The starting design is a 66-residue helical minibinder set against an extracellular protein from Pseudomonadota, or possibly one domain of that protein.

Target sequence: MTKSNLTLSVLSLTALLSMASTSSIANVVNEPTISLDMALKAAKAANDRCLKDGFKPTTTVVDQRGQMKVQLNSDGAFPHAVETSYRKALTAASRREATSIIEAENEHEPQLGAVFNEIGLITLSGGIPIYYKEQVIGAIGVAGALGENDEGIEYDDICAEYGIKSISEELKG

Starting design: SYEEKQQKMLSILKEYVEKKEEKEEAEENGEEFSEEDEKELQVLEKMYKILKMIFPEAVEEFDKEQ

Co-folded model of the target and the binder:
Amino acid sequence: MTKSNLTLSVLSLTALLSMASTSSIANVVNEPTISLDMALKAAKAANDRCLKDGFKPTTTVVDQRGQMKVQLNSDGAFPHAVETSYRKALTAASRREATSIIEAENEHEPQLGAVFNEIGLITLSGGIPIYYKEQVIGAIGVAGALGENDEGIEYDDICAEYGIKSISEELKG
Amino acid sequence: SYEEKQQKMLSILKEYVEKKEEKEEAEENGEEFSEEDEKELQVLEKMYKILKMIFPEAVEEFDKEQ
Repeated sequence: MTKSNLTLSVLSLTALLSMASTSSIANVVNEPTISLDMALKAAKAANDRCLKDGFKPTTTVVDQRGQMKVQLNSDGAFPHAVETSYRKALTAASRREATSIIEAENEHEPQLGAVFNEIGLITLSGGIPIYYKEQVIGAIGVAGALGENDEGIEYDDICAEYGIKSISEELKG
Repeated sequence: SYEEKQQKMLSILKEYVEKKEEKEEAEENGEEFSEEDEKELQVLEKMYKILKMIFPEAVEEFDKEQ
């Protein structure tokens, strides 16, 4: 009589284990983030892309919290590009949006860009979020590649996107 | 959320197409396309080109549906 009831007890135990699992997840947050290796690869590719075109950029990669992972200062880069490159990356990570789109949106309200600058954000072209599936895991910022291509896209954006494309296989995985 | 960002992108693309069609219709009818409308179209076109560079597959899919 007691042995025939063991099977019902096993089924009940599995349901209890499921409930315990959900409680454990609520205590900590697990988020993917860009690794140093991926950040370095993206930054190097972006910086080299601009060097190939004769620019001397500064390239910065941050994680999704805006913490710097890598910064590459080309020989002869403008001194201001250190801060500008970092703040473009920070802005793209914080806003989860390309800084060139934010800049375009702000053309009707130029004082909004000045307010962002006061809080340390830069909404100039060259900052692009790095997505892993549907999550921002970092951002890249390029400064010091002045000018536009034939389509009117700034070279800071072209170089930043090239850097992200260099890690596209890692971003699938 | 990612869905909110995707909907924002699609809204920008749609505004661009609508404004571009508005200009084409005005030209066909011999109507004026204001200086303010022209500036708005230029901004929308810039955003379209940036989005096409960053999200080429999503923009290509949108273009097919137009």

The binder's second helix supplies most of the interface. Its V43, M47, I50 and L51 lie along a target helix bearing S100, I101, A104 and E107, while K49, M53 and I54 reach target E151, I153 and I128. From the binder's first helix, K5 meets target R95 and R96, and K8 forms salt bridges with target E97 and E105. Binder Y2 and the loop residue F55 both rest against target Y131.

All structures and binding effects described here, however believable, come from computation and not from measurement. Each mutant is made from the working design, the best so far, and compared with it.

Problem: What does I54Q, late in the binder's second helix, do to the starting design?

Solution: Predicted affinity is lower. Isoleucine sits against I128 on a target strand, whereas glutamine only grazes that residue and target A98, S100 and E161. A polar amide is probably a poor partner for this hydrophobic spot.

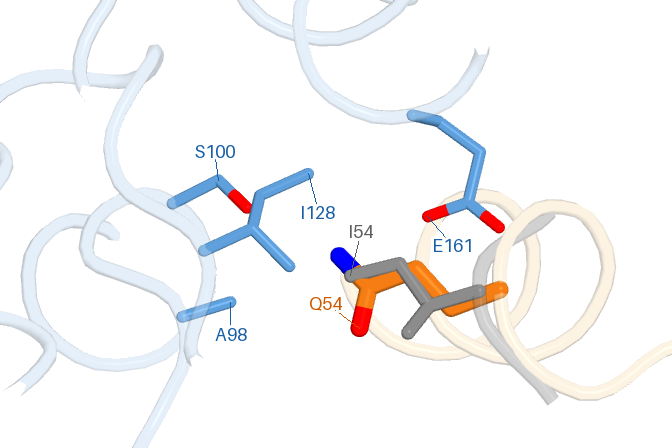
I54Q near target A98, S100, I128 and E161, with the old side chain in gray, the new one in orange and target residues in blue. The close-ups each come from a single predicted structure, whose polar contacts are dashed; only those that persist from model to model count as bonds in the text.

Problem: How does I54L fare at the same position?

Solution: It is predicted to be neutral. Leucine keeps the contact with target I128 and also reaches target E161, suggesting that hydrophobic character matters more here than branching. The working design retains I54.

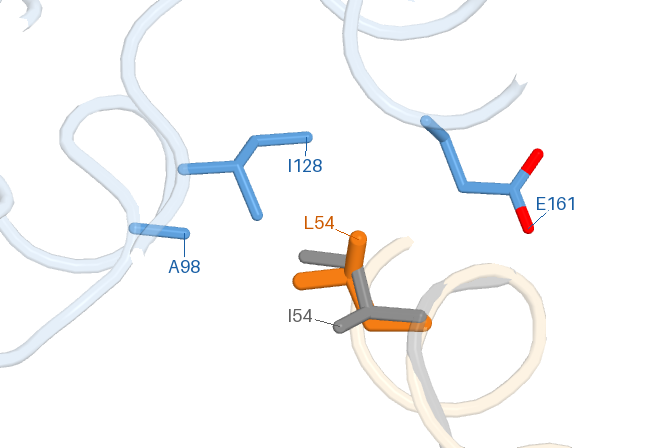
I54L with target A98, I128 and E161.

Problem: What follows from M47L, in the middle of the second helix?

Solution: The replacement is expected to hurt. Both side chains lie against target I101 and A104, but with leucine, binder V43 loses target E107 and binder K49 no longer rests on target E151 and I153. The shorter, branched side chain may seat the helix differently from flexible methionine.

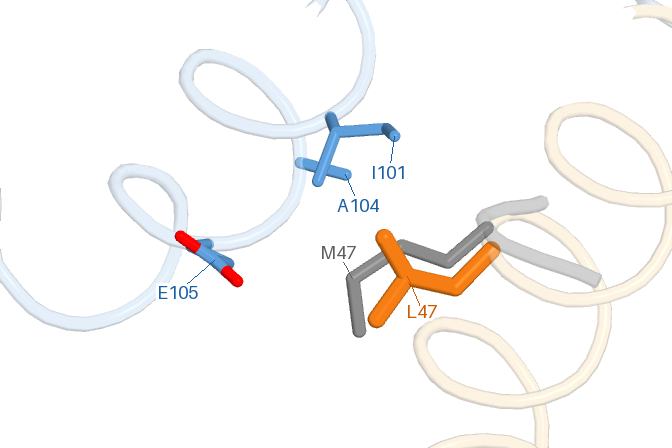
M47L beside target I101, A104 and E105.

Problem: What is the effect of V43I/E61A, in the second and third helices?

Solution: Predicted affinity is higher, and this mutant becomes the working design. Isoleucine keeps valine's contacts with target A104 and E107 and extends to target H108. Position 61 has no lasting contact with the target in either form. The longer reach at 43 is a plausible cause, but neither replacement is tested alone.

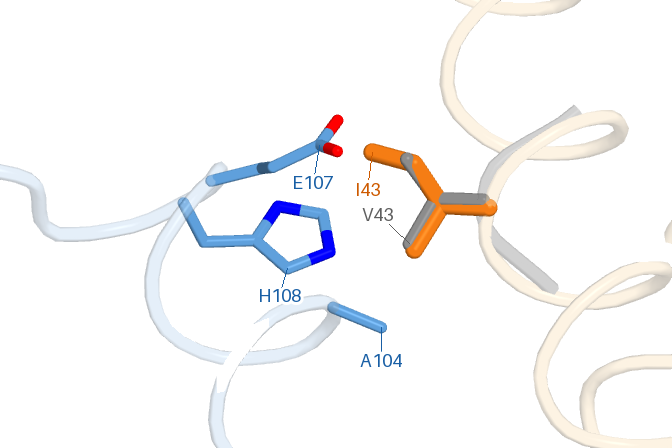
V43I with target A104, E107 and H108.

Problem: How does I43R compare with the isoleucine now in place?

Solution: It is predicted to be beneficial and is carried forward. Arginine preserves the contacts with target A104, E107 and H108, adding hydrogen bonds to H108 and the backbone of A104. Its long stem appears to do the work of a hydrophobic residue while its tip finds polar partners.

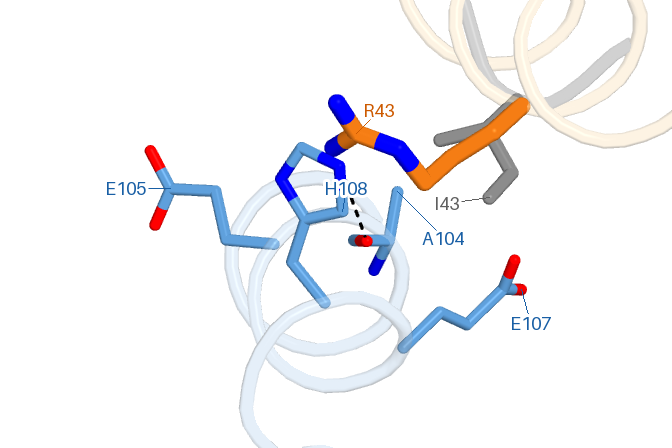
I43R among target A104, E105, E107 and H108.

Problem: What happens with Y2K/K5Q, both in the first helix?

Solution: Predicted affinity is about the same, so neither is kept. Lysine at 2 retains tyrosine's contact with target E134 and adds a salt bridge to it. Position 5 gives up a salt bridge to target E97 and a hydrogen bond to the backbone of target R95, and only brushes the surface. The gain and losses may cancel, or all may matter little.

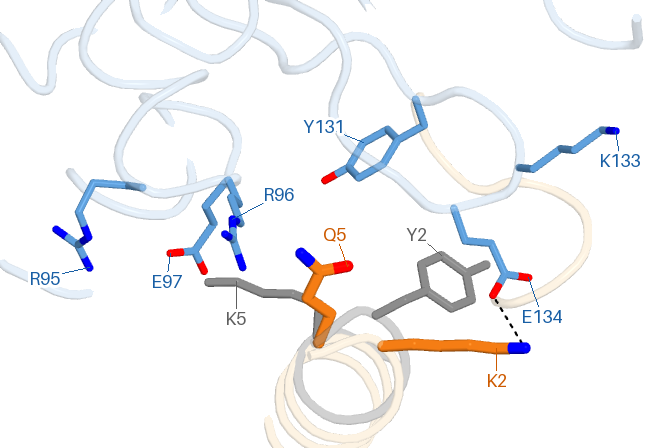
Y2K/K5Q with target R95, R96, E97, Y131, K133 and E134.

Problem: What does R43Q do in the second helix?

Solution: Predicted affinity is much lower. Glutamine holds on to target A104, including the backbone hydrogen bond, but loses target E107 and H108. Binder E40 also loses its hydrogen bond to H108. Bonding to A104 is apparently not enough, and arginine's reach, perhaps with its charge near E107, seems important.

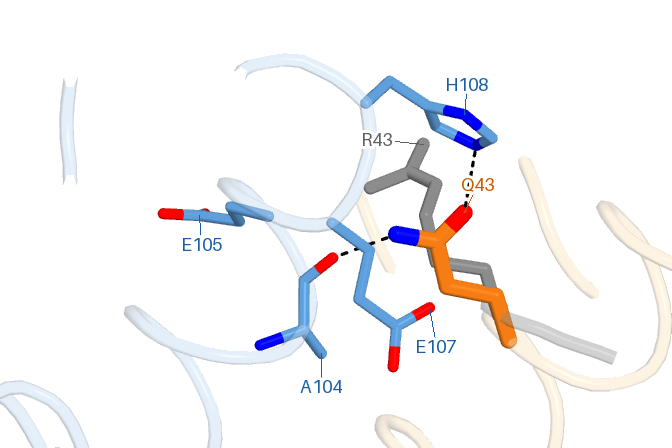
R43Q beside target A104, E105, E107 and H108.

Problem: How does K5Q fare by itself?

Solution: It is predicted to be neutral, and K5 stays. Glutamine remains against target R96 and trades lysine's links to target R95 and E97 for hydrogen bonds to target Y131 and the R96 backbone. The salt bridge from position 5 looks dispensable.

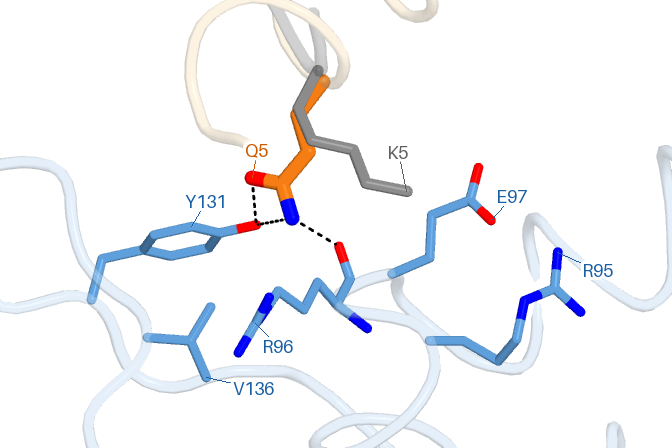
K5Q with target R95, R96, E97, Y131 and V136.

Problem: What is the effect of I12A, in the first helix?

Solution: This replacement is expected to hurt. Isoleucine makes only glancing contact with target I101, and alanine makes none that persists. So small a loss hardly explains the result; I12 may help support the binder's own fold.

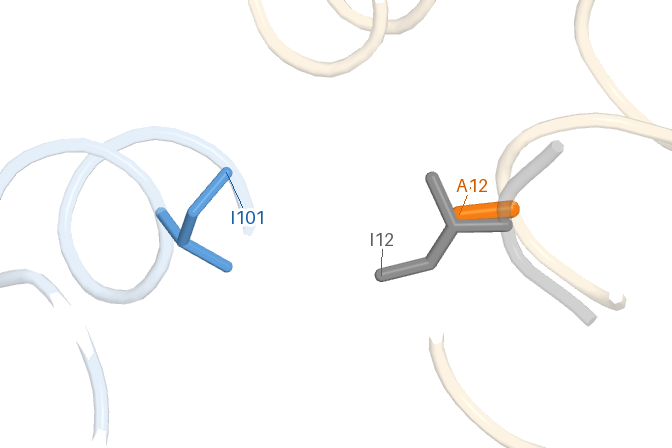
I12A near target I101.

Problem: What does E3A do near the binder's amino terminus?

Solution: Predicted affinity is essentially unchanged. Neither glutamate nor alanine engages the target consistently, so there is little at the interface to gain or lose. E3 is retained.

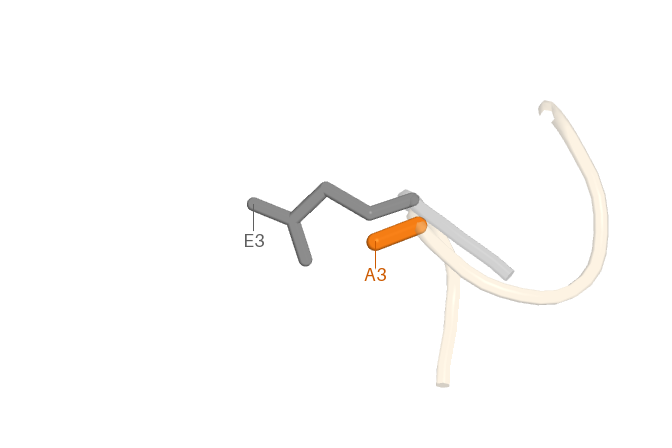
E3A, with no target residue close enough to be drawn.

Problem: What follows from I12L/F55M, in the first helix and the loop after the second?

Solution: The pair is predicted to be strongly deleterious. Position 12 shifts its faint contact from target I101 to E105, and methionine at 55 fails to keep phenylalanine's contact with target Y131. Losing that aromatic pairing is a plausible cause, though the two effects cannot be separated.

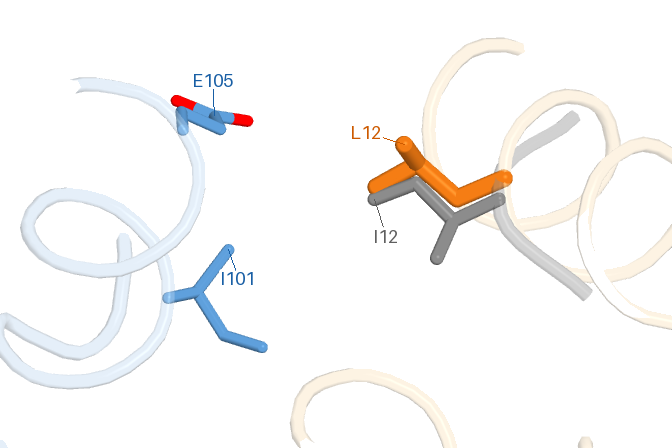
I12L with target I101 and E105.

Problem: How does I54L fare now that the working design carries R43 and A61?

Solution: It is again predicted to be neutral and is not adopted. Leucine keeps target I128 and adds target E161, as before. Binder R43 loses its hydrogen bond to target H108, suggesting that this bond alone is not decisive.

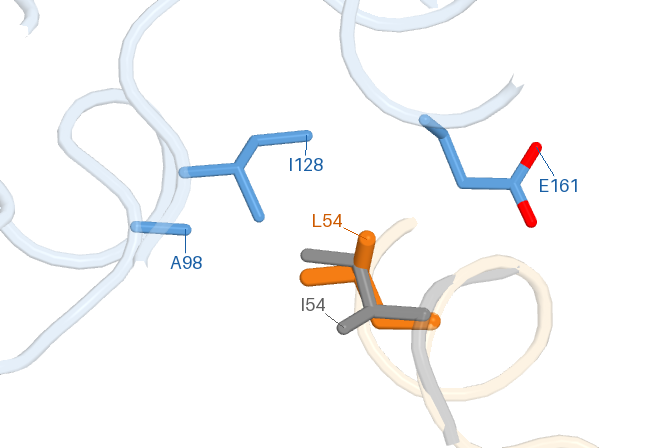
I54L beside target A98, I128 and E161.

Problem: What is the effect of L51H, in the second helix?

Solution: The replacement is expected to help, and it joins the working design. Histidine lies against target I101 just as leucine does. Elsewhere, binder Y2 gains target Y131, K5 leaves target R95 and R96, and K8 is no longer near the like charge of R95. A resettling of the first helix may contribute, but the local contact does not explain the gain.

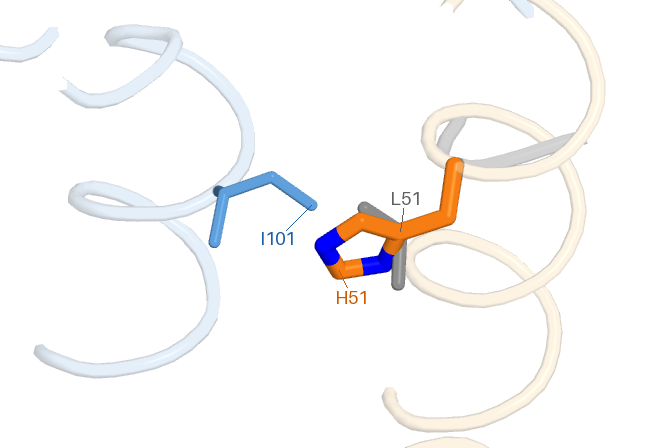
L51H next to target I101.

Problem: What does I50L do at the neighboring position?

Solution: Predicted affinity is far lower. Leucine keeps target S100 and I101 and adds I153, while binder I54 gains target I101. However, binder R43 loses its hold on target A104, and K8 loses its salt bridge to target E97. Isoleucine's shape seems to position the binder in a way its isomer cannot.

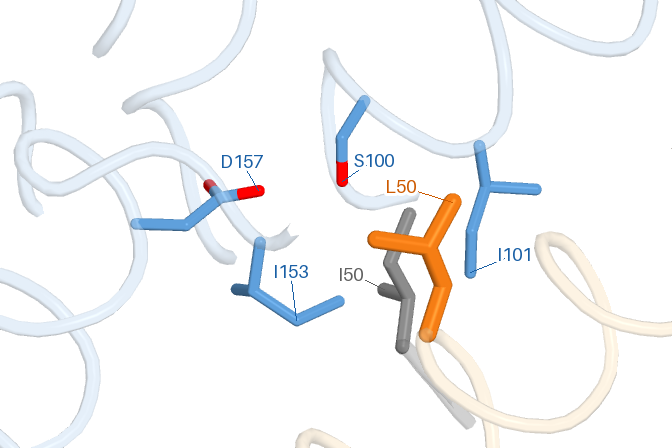
I50L among target S100, I101, I153 and D157.

Problem: How does E40D/F55L fare, in the second helix and the following loop?

Solution: It is predicted to be deleterious. The shorter aspartate only skims target H108, to which glutamate makes a hydrogen bond, and leucine loses phenylalanine's contact with target Y131. Binder K5 picks up Y131, but R43 loses its bond to the target A104 backbone. Either replacement could be responsible.

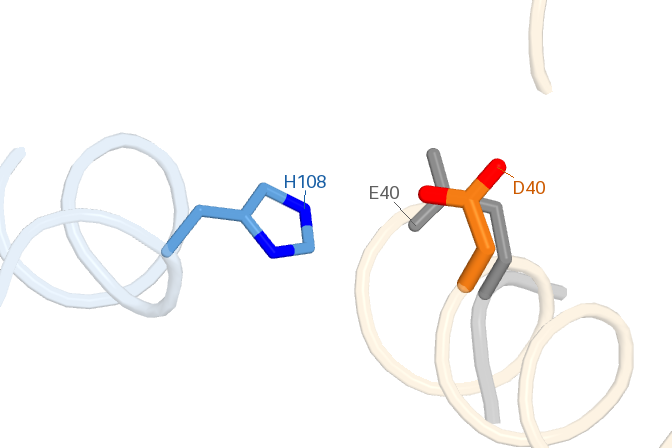
E40D near target H108.

Problem: What happens with K49F/F55Y, in the same helix and loop?

Solution: The pair is expected to hurt greatly. Phenylalanine at 49 lies against target E151 and I153 but cannot make lysine's hydrogen bond to the E151 backbone. Tyrosine at 55 leaves target Y131 for I101 and a hydrogen bond to E97. Despite new contacts elsewhere, binder K8, E40 and R43 lose polar links to target E97, H108 and A104, respectively. The interface appears to shift, and neither replacement can be singled out.

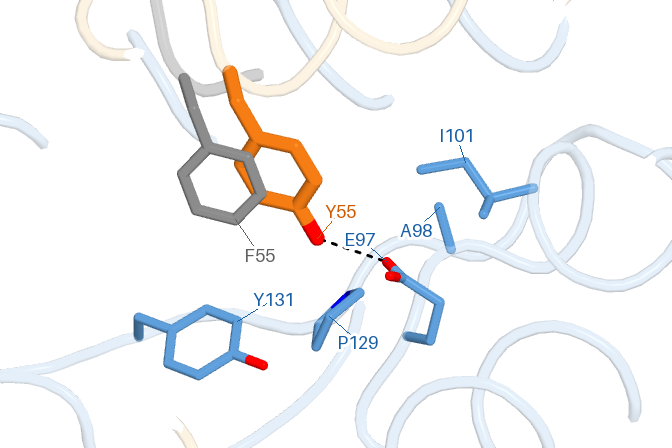
F55Y with target E97, A98, I101, P129 and Y131.

Problem: What is the effect of E40I/R43I, both in the second helix?

Solution: Predicted affinity is lower. Isoleucine at 40 has no lasting target contact, and isoleucine at 43 keeps target A104 and E107 but makes no hydrogen bonds. Both positions lose target H108. This agrees with the earlier preference for arginine over isoleucine at 43, leaving the share of E40I uncertain.

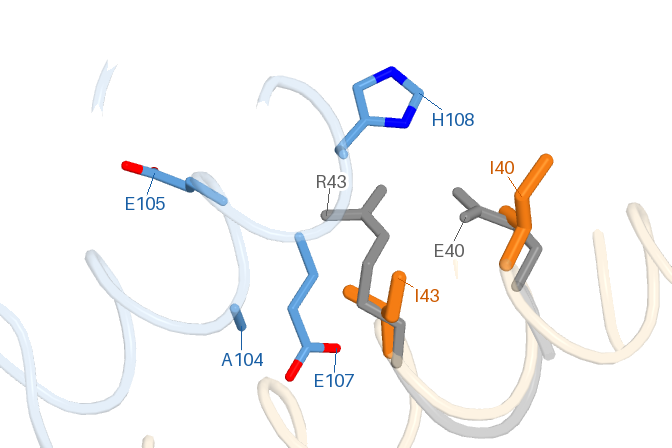
E40I/R43I with target A104, E105, E107 and H108.

Problem: What does M53E do, late in the second helix?

Solution: It is predicted to be severely deleterious. Methionine lies against target I153, D157 and E161, whereas the mutant cannot be placed reliably on the target, so its contacts are unknown. Glutamate would probably suffer both from nearby acids and from replacing a hydrophobic partner for I153.

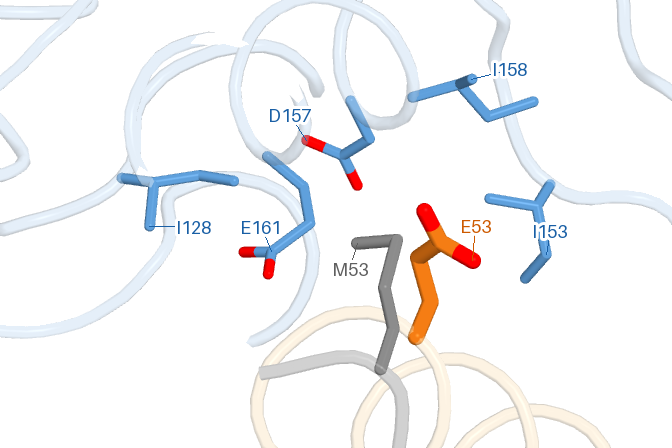
M53E with target I128, I153, D157, I158 and E161.

Problem: How does K5I/M53Q fare, in the first and second helices?

Solution: Predicted affinity is much lower. Position 5 trades its salt bridge to target E97 for contact with target R96. Glutamine at 53 touches target I153 and I158 but leaves D157 and E161. Binder I54 gains target A98, while E40 loses target H108 and R43 loses target A104. Since position 5 tolerates glutamine, a polar residue at 53 is the likelier cause, though this is not isolated.

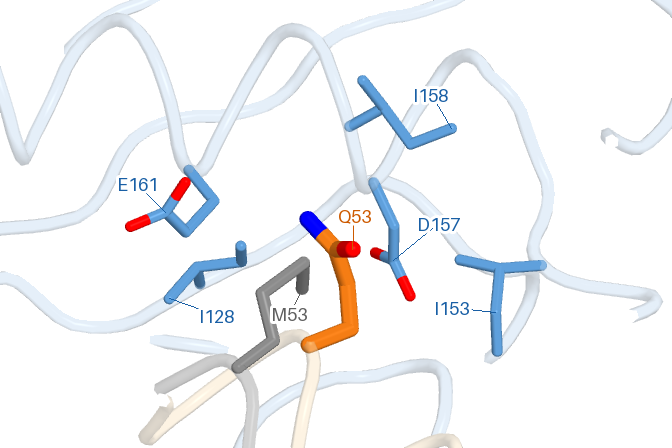
M53Q among target I128, I153, D157, I158 and E161.

The best design overall carries V43R/L51H/E61A. Its predicted affinity is far higher than that of the start, and its interface is modelled with confidence.

Final design: SYEEKQQKMLSILKEYVEKKEEKEEAEENGEEFSEEDEKELQRLEKMYKIHKMIFPEAVEAFDKEQ

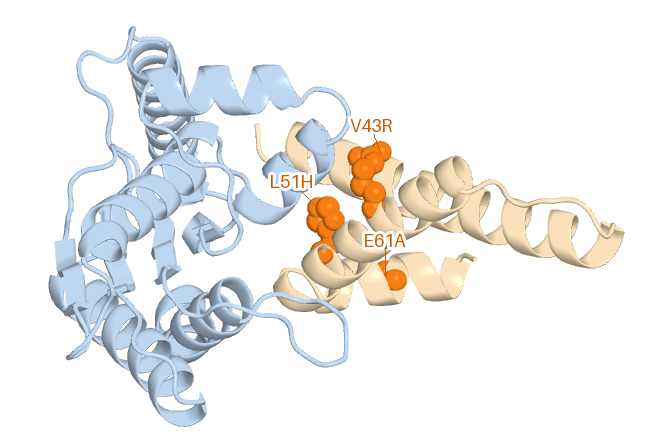
The final complex, with the target in pale blue, the binder in pale orange and side chains that differ from the start as orange spheres.

For this target, the predictions favor a binder helix with a closely fitted hydrophobic face: methionine at 47 and isoleucine at 50 against target I101, methionine at 53 against target I153, and isoleucine or leucine at 54 against target I128. They also favor arginine at 43, spanning target A104, E107 and H108, histidine at 51, and isoleucine over alanine at 12. Binder E40, K49 and F55 look worth keeping, although each is changed only in combination. Binder positions 2, 3 and 5 appear more forgiving.

The replacements to avoid, by these predictions, are glutamate and probably glutamine at 53, glutamine at 43 or 54, and leucine at 47 or 50, where even a conservative change disturbs contacts farther along the interface.